# Fitting a Nanobody to a HAD Family Hydrolase

The surface this nanobody covers on its target, a HAD family hydrolase from Chloroflexota, consists mostly of loops that mix aromatic, aliphatic and charged side chains. Every structure and binding outcome here is a computed prediction, not a laboratory measurement.

Target sequence: MRLKIFFDVDYTILAVDNSLRPGTRDTFEKLISDGHDVYIWSGVGLRNAEIRHHDLQDLVSGVYRKPIQNYVAGLLEFDVPHWPDFVIDDYPEIVETFGGVVCQPYYFRSASDDEMERIYGIISEFAETGESAQVGYRAATNGRPPTQE

Starting nanobody: QVQLQESGGGLVQPGGSLRLSCAASGLDISKSDVGWFRQAPGKEREFVAMIRFSGGYTDYADSVKGRFTISRDNGKNTVYLQMDSLKPEDTAVYYCAAFEFIYRNGQLVYLSSSWGQGTQVTVSS

Predicted starting complex, target first:
């Protein structure tokens, strides 16, 4: 299953000291190799500068504003042109809306943090089976609308 | 000028309690995520507790859940960490940090981060 995967920025891939969560680049590379598209979004605005600072710009298919409420309607409001098939976020409500993983928050740099490896495993299970039994996985409340070609 | 001033550290016996304060000036904690972090000698700085301005959510490291409580008094522009049932492994320098957001053109925009100087907590018999 090919997925459009949306990662939150703050507390998900970046800590408060602007450190990149260990394994983020490797995970993005593996997801792209698996045939997925990786997107970045944030409730605080467009984070292109942070993505460039960490040399991730070649791995990310788009950068958008994230709705912080009314998540489905917010896709149109913020001109997000893709349905999020899988969302990685420390905030459960948006994850429960679209399906994905509620991750452990990454508040401060930690070389021993291994959450990105766990997240990759969950994405891989979901892509193969349509579900996961792992902690933090949430099935979508709102499925992708039927689309016409 | 933004300043965060921690206070309330000290020496306490195991099972005792302390309340740390983080008094802010030059920023509005009601529009900030504010957290407590700690660093023991020879260890990396680690997350302890966070209070988020949006939704008022609190979050804790597993090692302190049920023992520590973070709270905010917007009138005093101060964040507190109530530490109960203290253990020797809680011995560390405790830092507060604030992550300020502003509302611009109908959107939240990240503005800045600030760190305090730290306060020592020692739990020893």
């Amino acid at each position: 299953m090919r997925l459009k995967i949306f990662f939150d920025v703050d507390y998900t891939i970046l800590a408060v000291d602007n450190s990149l969560r260990p394994g983020t680049r490797d995970t993005f590379e593996k997801l792209i190799s698996d045939g997925h598209d990786v997107y970045i979004w944030s409730g605080v605005g467009l984070r292109n500068a942070e993505i460039r600072h960490h040399d991730l710009q070649d791995l990310v298919s788009g950068v958008y504003r994230k709705p912080i409420q009314n998540y489905v309607a917010g896709l149109l409001e913020f001109d997000v042109p893709h349905w999020p098939d899988f969302v990685i976020d420390d905030y459960p409500e948006i994850v429960e809306t679209f399906g994905g993983v509620v991750c452990q928050p990454y508040y401060f740099r930690s070389a021993s943090d291994d959450e990105m490896e766990r997240i990759y495993g969950i994405i891989s299970e979901f892509a193969e089976t349509g579900e996961s039994a792992q902690v933090g996985y949430r099935a979508a409340t709102n499925g992708r609308p039927p689309t016409q070609e | 000028q933004v300043q965060l001033q921690e206070s309330g550290g000290g020496l306490v016996q195991p099972g005792g309690s302390l309340r740390l304060s983080c008094a802010a000036s030059g920023l509005d904690i009601s529009k900030s995520d504010v957290g407590w972090f700690r660093q023991a000698p020879g260890k990396e700085r680690e997350f302890v507790a966070m209070i988020r301005f949006s939704g008022g959510y609190t979050d804790y490291a597993d090692s302190v859940k049920g023992r520590f409580t973070i709270s905010r008094d917007n009138g005093k522009n101060t964040v507190y960490l109530q530490m109960d049932s203290l253990k020797p492994e809680d011995t560390a320098v405790y830092y507060c940090a604030a992550f300020e957001f502003i509302y611009r053109n109908g959107q939240l925009v990240y503005l800045s981060s600030s760190w305090g100087q730290g306060t020592q907590v020692t739990v020893s018999s």

Numbering runs sequentially along each chain, without an antibody scheme. Each edit is made to the baseline, the best binder so far, beginning with the starting nanobody.

## 1. Asp59Asn

Which direction does the predicted affinity move with Asp59Asn?

Prediction: Sharply downward. In the baseline, Asp59 of the binder's CDR2 loop lies against target Tyr107 and hydrogen-bonds to it. With asparagine, the binder cannot be placed confidently. The two side chains are similar in size, so the charged carboxylate, a stronger hydrogen-bond acceptor, probably matters.

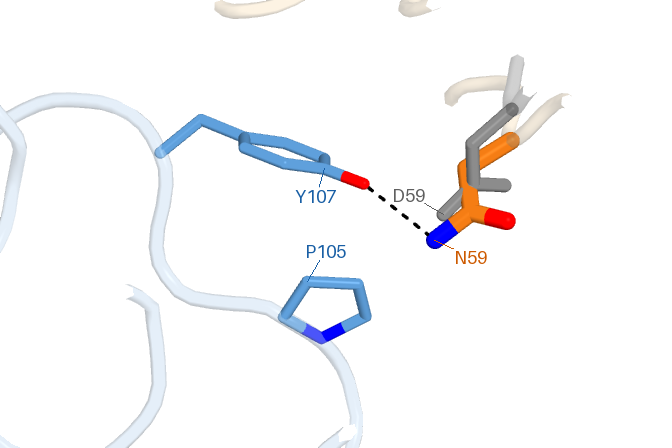
Asp59Asn, with the old side chain gray, the new one orange, and target Pro105 and Tyr107 blue. Throughout, dashed lines are the polar contacts of just the one model drawn; the discussion ignores those that don't recur across predictions.

## 2. Arg52Glu

Any binding penalty expected from Arg52Glu?

Prediction: Yes, a large one. The binder's CDR2 Arg52 forms a salt bridge with target Asp90 and rests against target Tyr11 and Tyr91. The glutamate design has no reliable pose, plausibly because it sets one negative charge beside another.

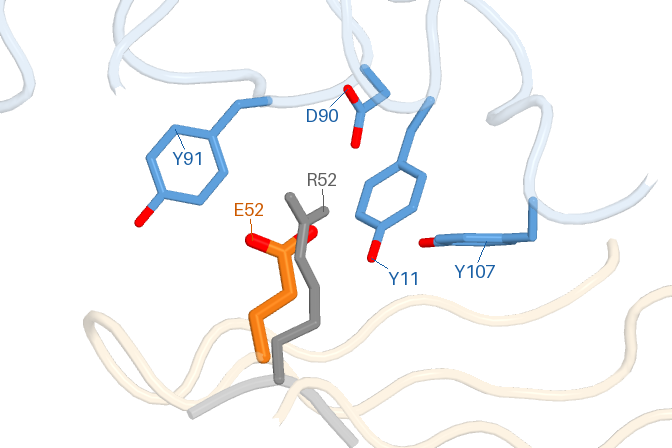
Arg52Glu beside target Tyr11, Asp90, Tyr91 and Tyr107.

## 3. Arg52Met

In plain terms, does Arg52Met help or harm modelled binding?

Prediction: It harms it greatly, leaving the binder's position uncertain. Methionine is long and flexible like arginine but cannot form a salt bridge with target Asp90, which suggests that avoiding repulsion is not enough.

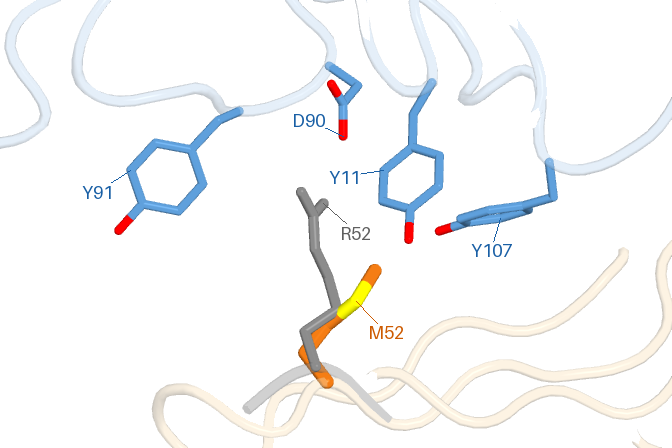
Arg52Met with target Tyr11, Asp90, Tyr91 and Tyr107.

## 4. Arg52Tyr

Which way does Arg52Tyr shift the computed affinity?

Prediction: Far downward. A ring could in principle stack with target Tyr11 or Tyr91, yet no convincing complex emerges. Aromatic bulk apparently cannot replace arginine's charge and shape.

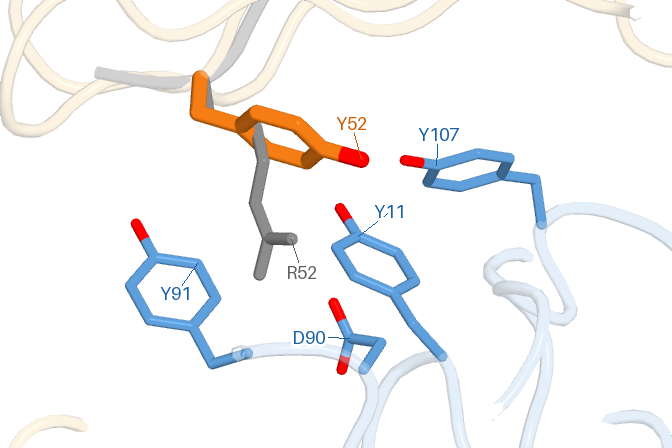
Arg52Tyr laid onto the earlier design's pose, near target Tyr11, Asp90, Tyr91 and Tyr107.

## 5. Arg52Val

Does Arg52Val carry a predicted binding penalty?

Prediction: Yes, a heavy one, and the binder finds no dependable placement. Short, branched valine probably lacks both the reach to meet the target's tyrosines and the charge to pair with its Asp90.

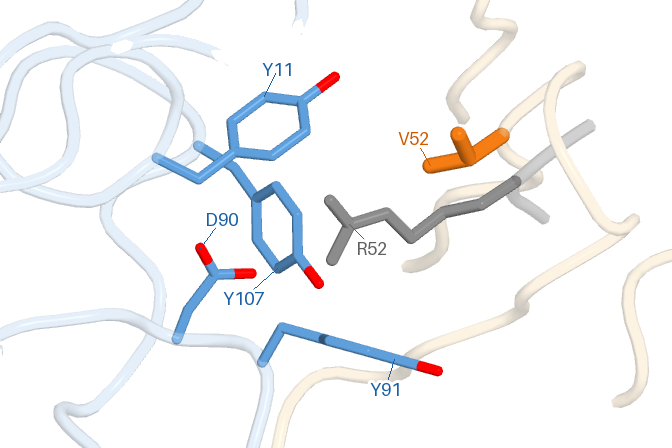
Arg52Val among target Tyr11, Asp90, Tyr91 and Tyr107.

## 6. Phe99Val

Is Phe99Val expected to help or harm binding?

Prediction: It does severe harm. The binder's Phe99, in CDR3, presses against target Val16, whereas the valine design yields no trustworthy pose. Both residues are hydrophobic, so the ring's size and shape seem to count.

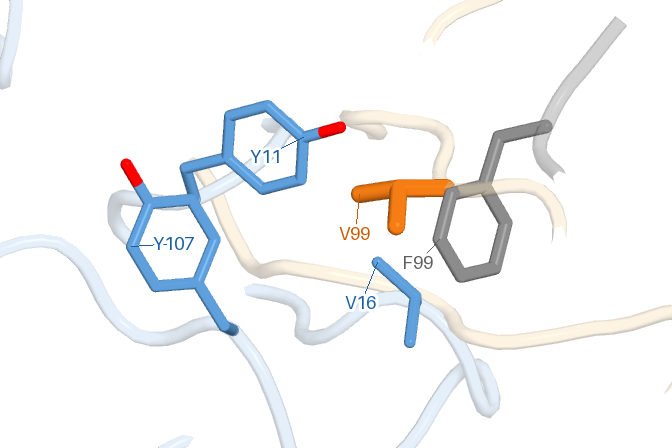
Phe99Val overlaid on the earlier design's pose, with target Tyr11, Val16 and Tyr107.

## 7. Tyr110Phe

Where does the predicted affinity go with Tyr110Phe?

Prediction: Nowhere much, so the baseline stands. The binder's CDR3 Tyr110 leans on target Val44, while phenylalanine only grazes it. Neither the hydroxyl nor that closer contact appears essential.

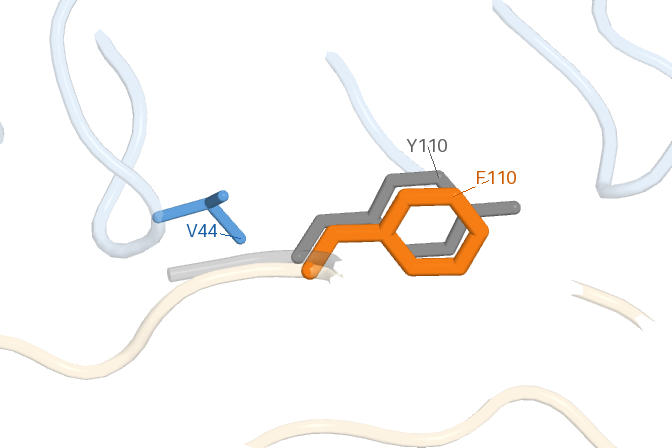
Tyr110Phe next to target Val44.

## 8. Arg52Ile

Any cost to modelled binding from Arg52Ile?

Prediction: Yes, a steep one, with no clear bound arrangement. Like glutamate, methionine, tyrosine and valine, isoleucine offers target Asp90 no positive charge, a likely reason for their shared result.

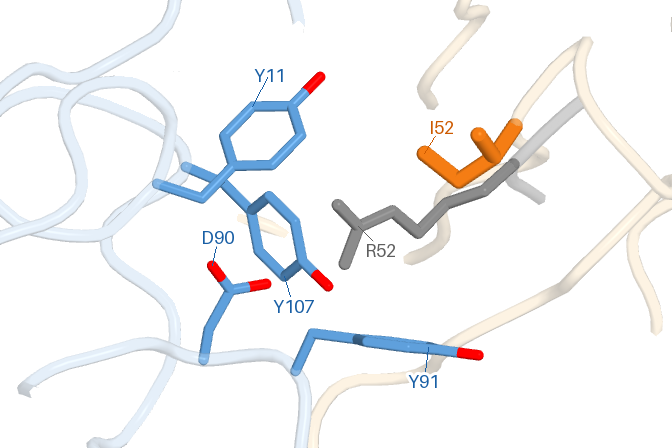
Arg52Ile alongside target Tyr11, Asp90, Tyr91 and Tyr107.

## 9. Asp33Gly

Put simply, does Asp33Gly help or harm predicted binding?

Prediction: It harms it badly. The binder's Asp33, in CDR1, hydrogen-bonds to target Tyr11, and with glycine the whole pose becomes doubtful. Glycine removes the bonding side chain and may also loosen the loop.

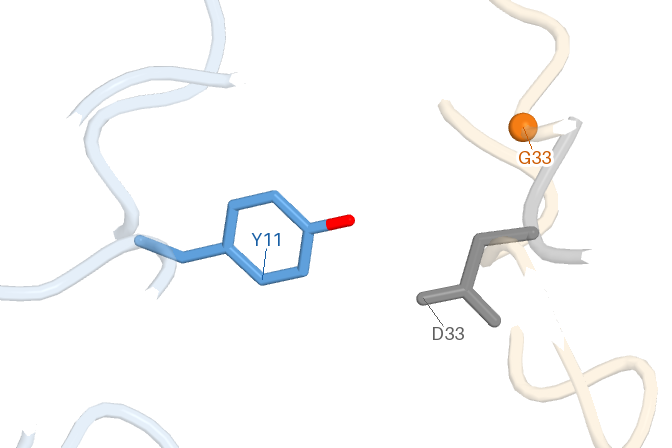
Asp33Gly near target Tyr11.

## 10. Phe101Ser

In which direction does Phe101Ser take the computed affinity?

Prediction: Downward, though less steeply than Phe99Val. The binder's CDR3 Phe101 sits against target Val44, and the serine design cannot be positioned with confidence. A small polar side chain is probably a poor cover for that hydrophobic spot.

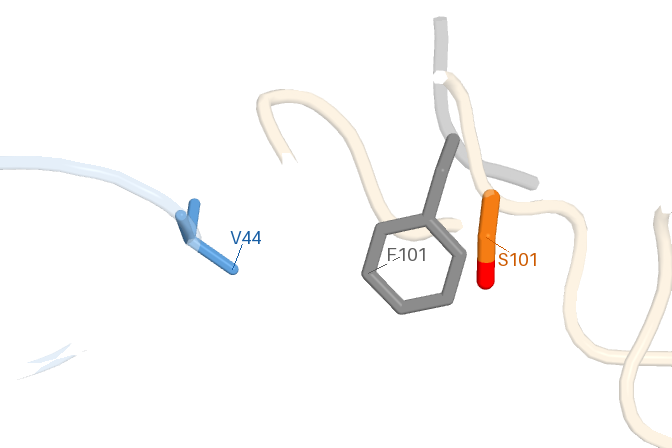
Phe101Ser beside target Val44.

## 11. Leu108Met

Is a binding penalty expected with Leu108Met?

Prediction: None, and no bonus either, so the edit is not kept. Either side chain at this CDR3 position merely brushes target Gly43, Val44 and Gly45. Binder Tyr110 loses its close contact with target Val44, again without evident cost.

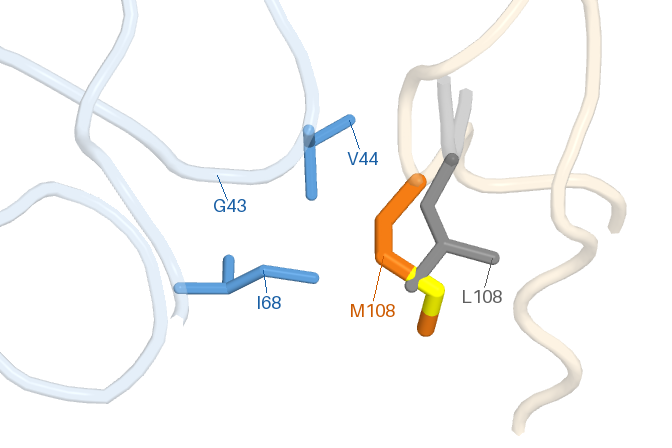
Leu108Met with target Gly43, Val44 and Ile68.

## 12. Ser54Thr

Does Ser54Thr help or harm the modelled binding?

Prediction: Neither, really, and the starting nanobody remains the baseline. Serine and threonine at this CDR2 position both just skim target Tyr91, so the added methyl group seems to contribute little.

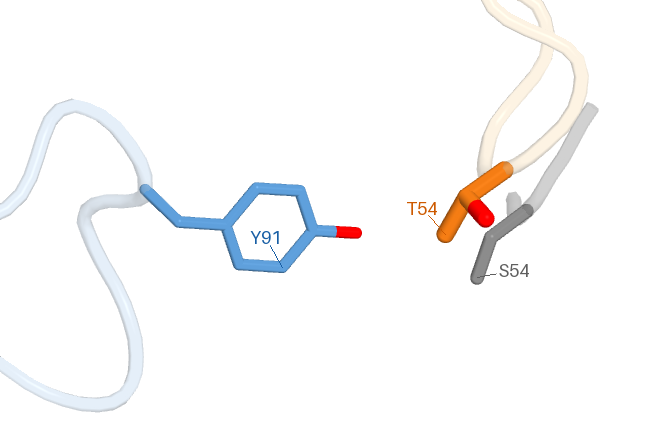
Ser54Thr next to target Tyr91.

## 13. Gln107Leu

Which way does the predicted affinity move with Gln107Leu?

Prediction: It stays about level, and glutamine is retained. The binder's Gln107, in CDR3, lies along target Arg65, as does leucine. That contact apparently does not need a polar amide.

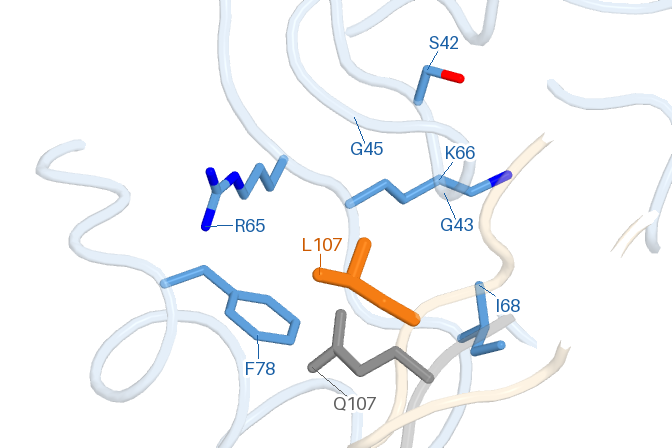
Gln107Leu, with the old binder laid onto the new pose, near target Gly43, Gly45, Arg65 and Lys66.

## 14. Tyr57Arg

Any computed binding penalty from Tyr57Arg?

Prediction: None; it is a bonus, and this design becomes the baseline. The binder's CDR2 Tyr57 rests on target Tyr91, whereas arginine hydrogen-bonds to the backbone of target Asp90. A long, positive hydrogen-bond donor plausibly suits this acidic spot better than a ring.

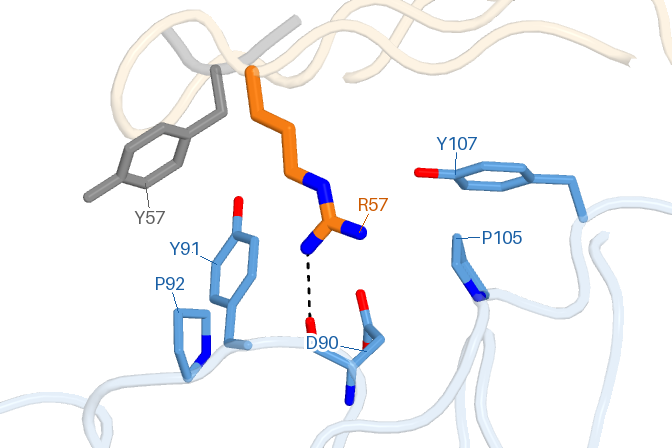
Tyr57Arg among target Asp90, Tyr91, Pro92, Pro105 and Tyr107.

## 15. Ser54Arg

Plainly, is Ser54Arg predicted to help or harm binding?

Prediction: It helps, and it joins Tyr57Arg in the baseline. Before the edit, binder Ser54 makes no consistent contact with the target. Arginine hydrogen-bonds to the backbone of target Ile68 and settles against target Tyr91. Its reach may explain why it gains where short threonine does not.

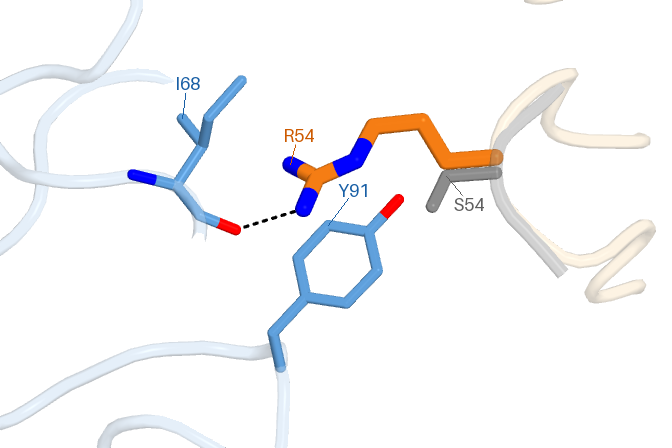
Ser54Arg with target Ile68 and Tyr91.

## 16. Arg57Val

Where does Arg57Val send the modelled affinity?

Prediction: Downward, so arginine stays. In this baseline, binder Arg57 engages target Asp90 through a salt bridge as well as the backbone hydrogen bond. Valine keeps no lasting hold on the target. Together with the tyrosine comparison, this suggests that the position rewards charge and hydrogen bonding.

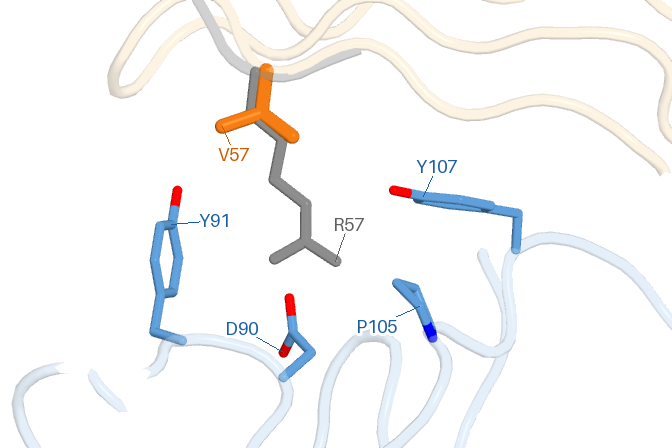
Arg57Val near target Asp90, Tyr91, Pro105 and Tyr107.

## 17. Tyr110Pro

Any predicted penalty to binding from Tyr110Pro?

Prediction: None; it brings a gain and is kept. Binder Tyr110 only lightly touches target Val44 in this baseline, while proline nestles against it. Binder Gln107 also gains contact with target Gly43 and hydrogen bonds to the backbones of target Gly45 and Lys66. Unlike tyrosine or phenylalanine, proline tightly restricts the backbone, which may hold CDR3 in a better-fitting shape.

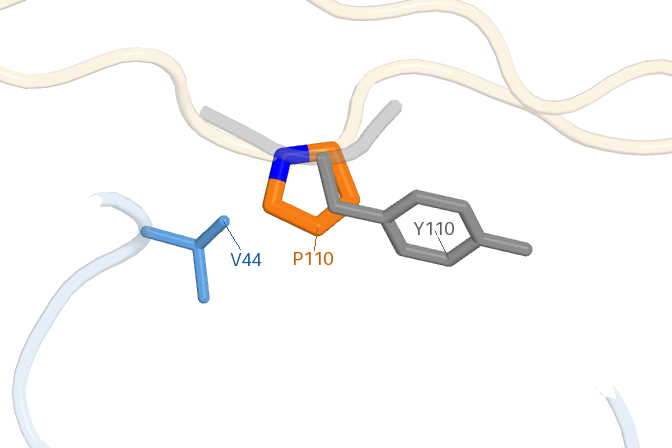
Tyr110Pro beside target Val44.

## The resulting design

The best design overall is Ser54Arg/Tyr57Arg/Tyr110Pro. It is predicted to bind far better than the starting nanobody, and its interface is modelled with confidence.

Final sequence: QVQLQESGGGLVQPGGSLRLSCAASGLDISKSDVGWFRQAPGKEREFVAMIRFRGGRTDYADSVKGRFTISRDNGKNTVYLQMDSLKPEDTAVYYCAAFEFIYRNGQLVPLSSSWGQGTQVTVSS

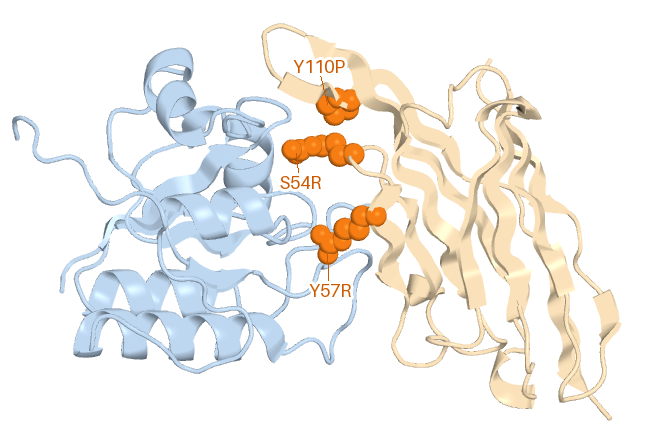
The whole final complex, with the target pale blue, the binder pale orange and the Ser54Arg/Tyr57Arg/Tyr110Pro side chains as orange spheres.

## What this target wants from a binder

The predictions favor long, positive side chains in CDR2. Binder Arg52 and Arg57 pair with target Asp90, while binder Arg54 reaches target Tyr91 and the backbone of target Ile68. They also favor aspartates at binder positions 33 and 59, as hydrogen-bond partners for target Tyr11 and Tyr107 respectively.

In CDR3, they favor phenylalanine at 99, against target Val16, and proline at 110, against target Val44. Binder Phe101 outperforms serine in the starting design, although it is not among the final design's main contacts. Binder Gln107 is replaceable by leucine early on, but that comparison predates its hydrogen bonds to the target backbone. The binder's Phe37, Arg45, Phe47, Met50 and Trp115 cover target Tyr107 and Phe108, though no edit tests their importance.

The predictions argue against replacing binder Arg52, removing the carboxylate at 33 or 59, shrinking the ring at 99 or 101, and putting valine at 57. Conservative edits at 54, 108 and 110 change little, whereas the predicted gains all come with new hydrogen bonds to the backbone of the target's loops.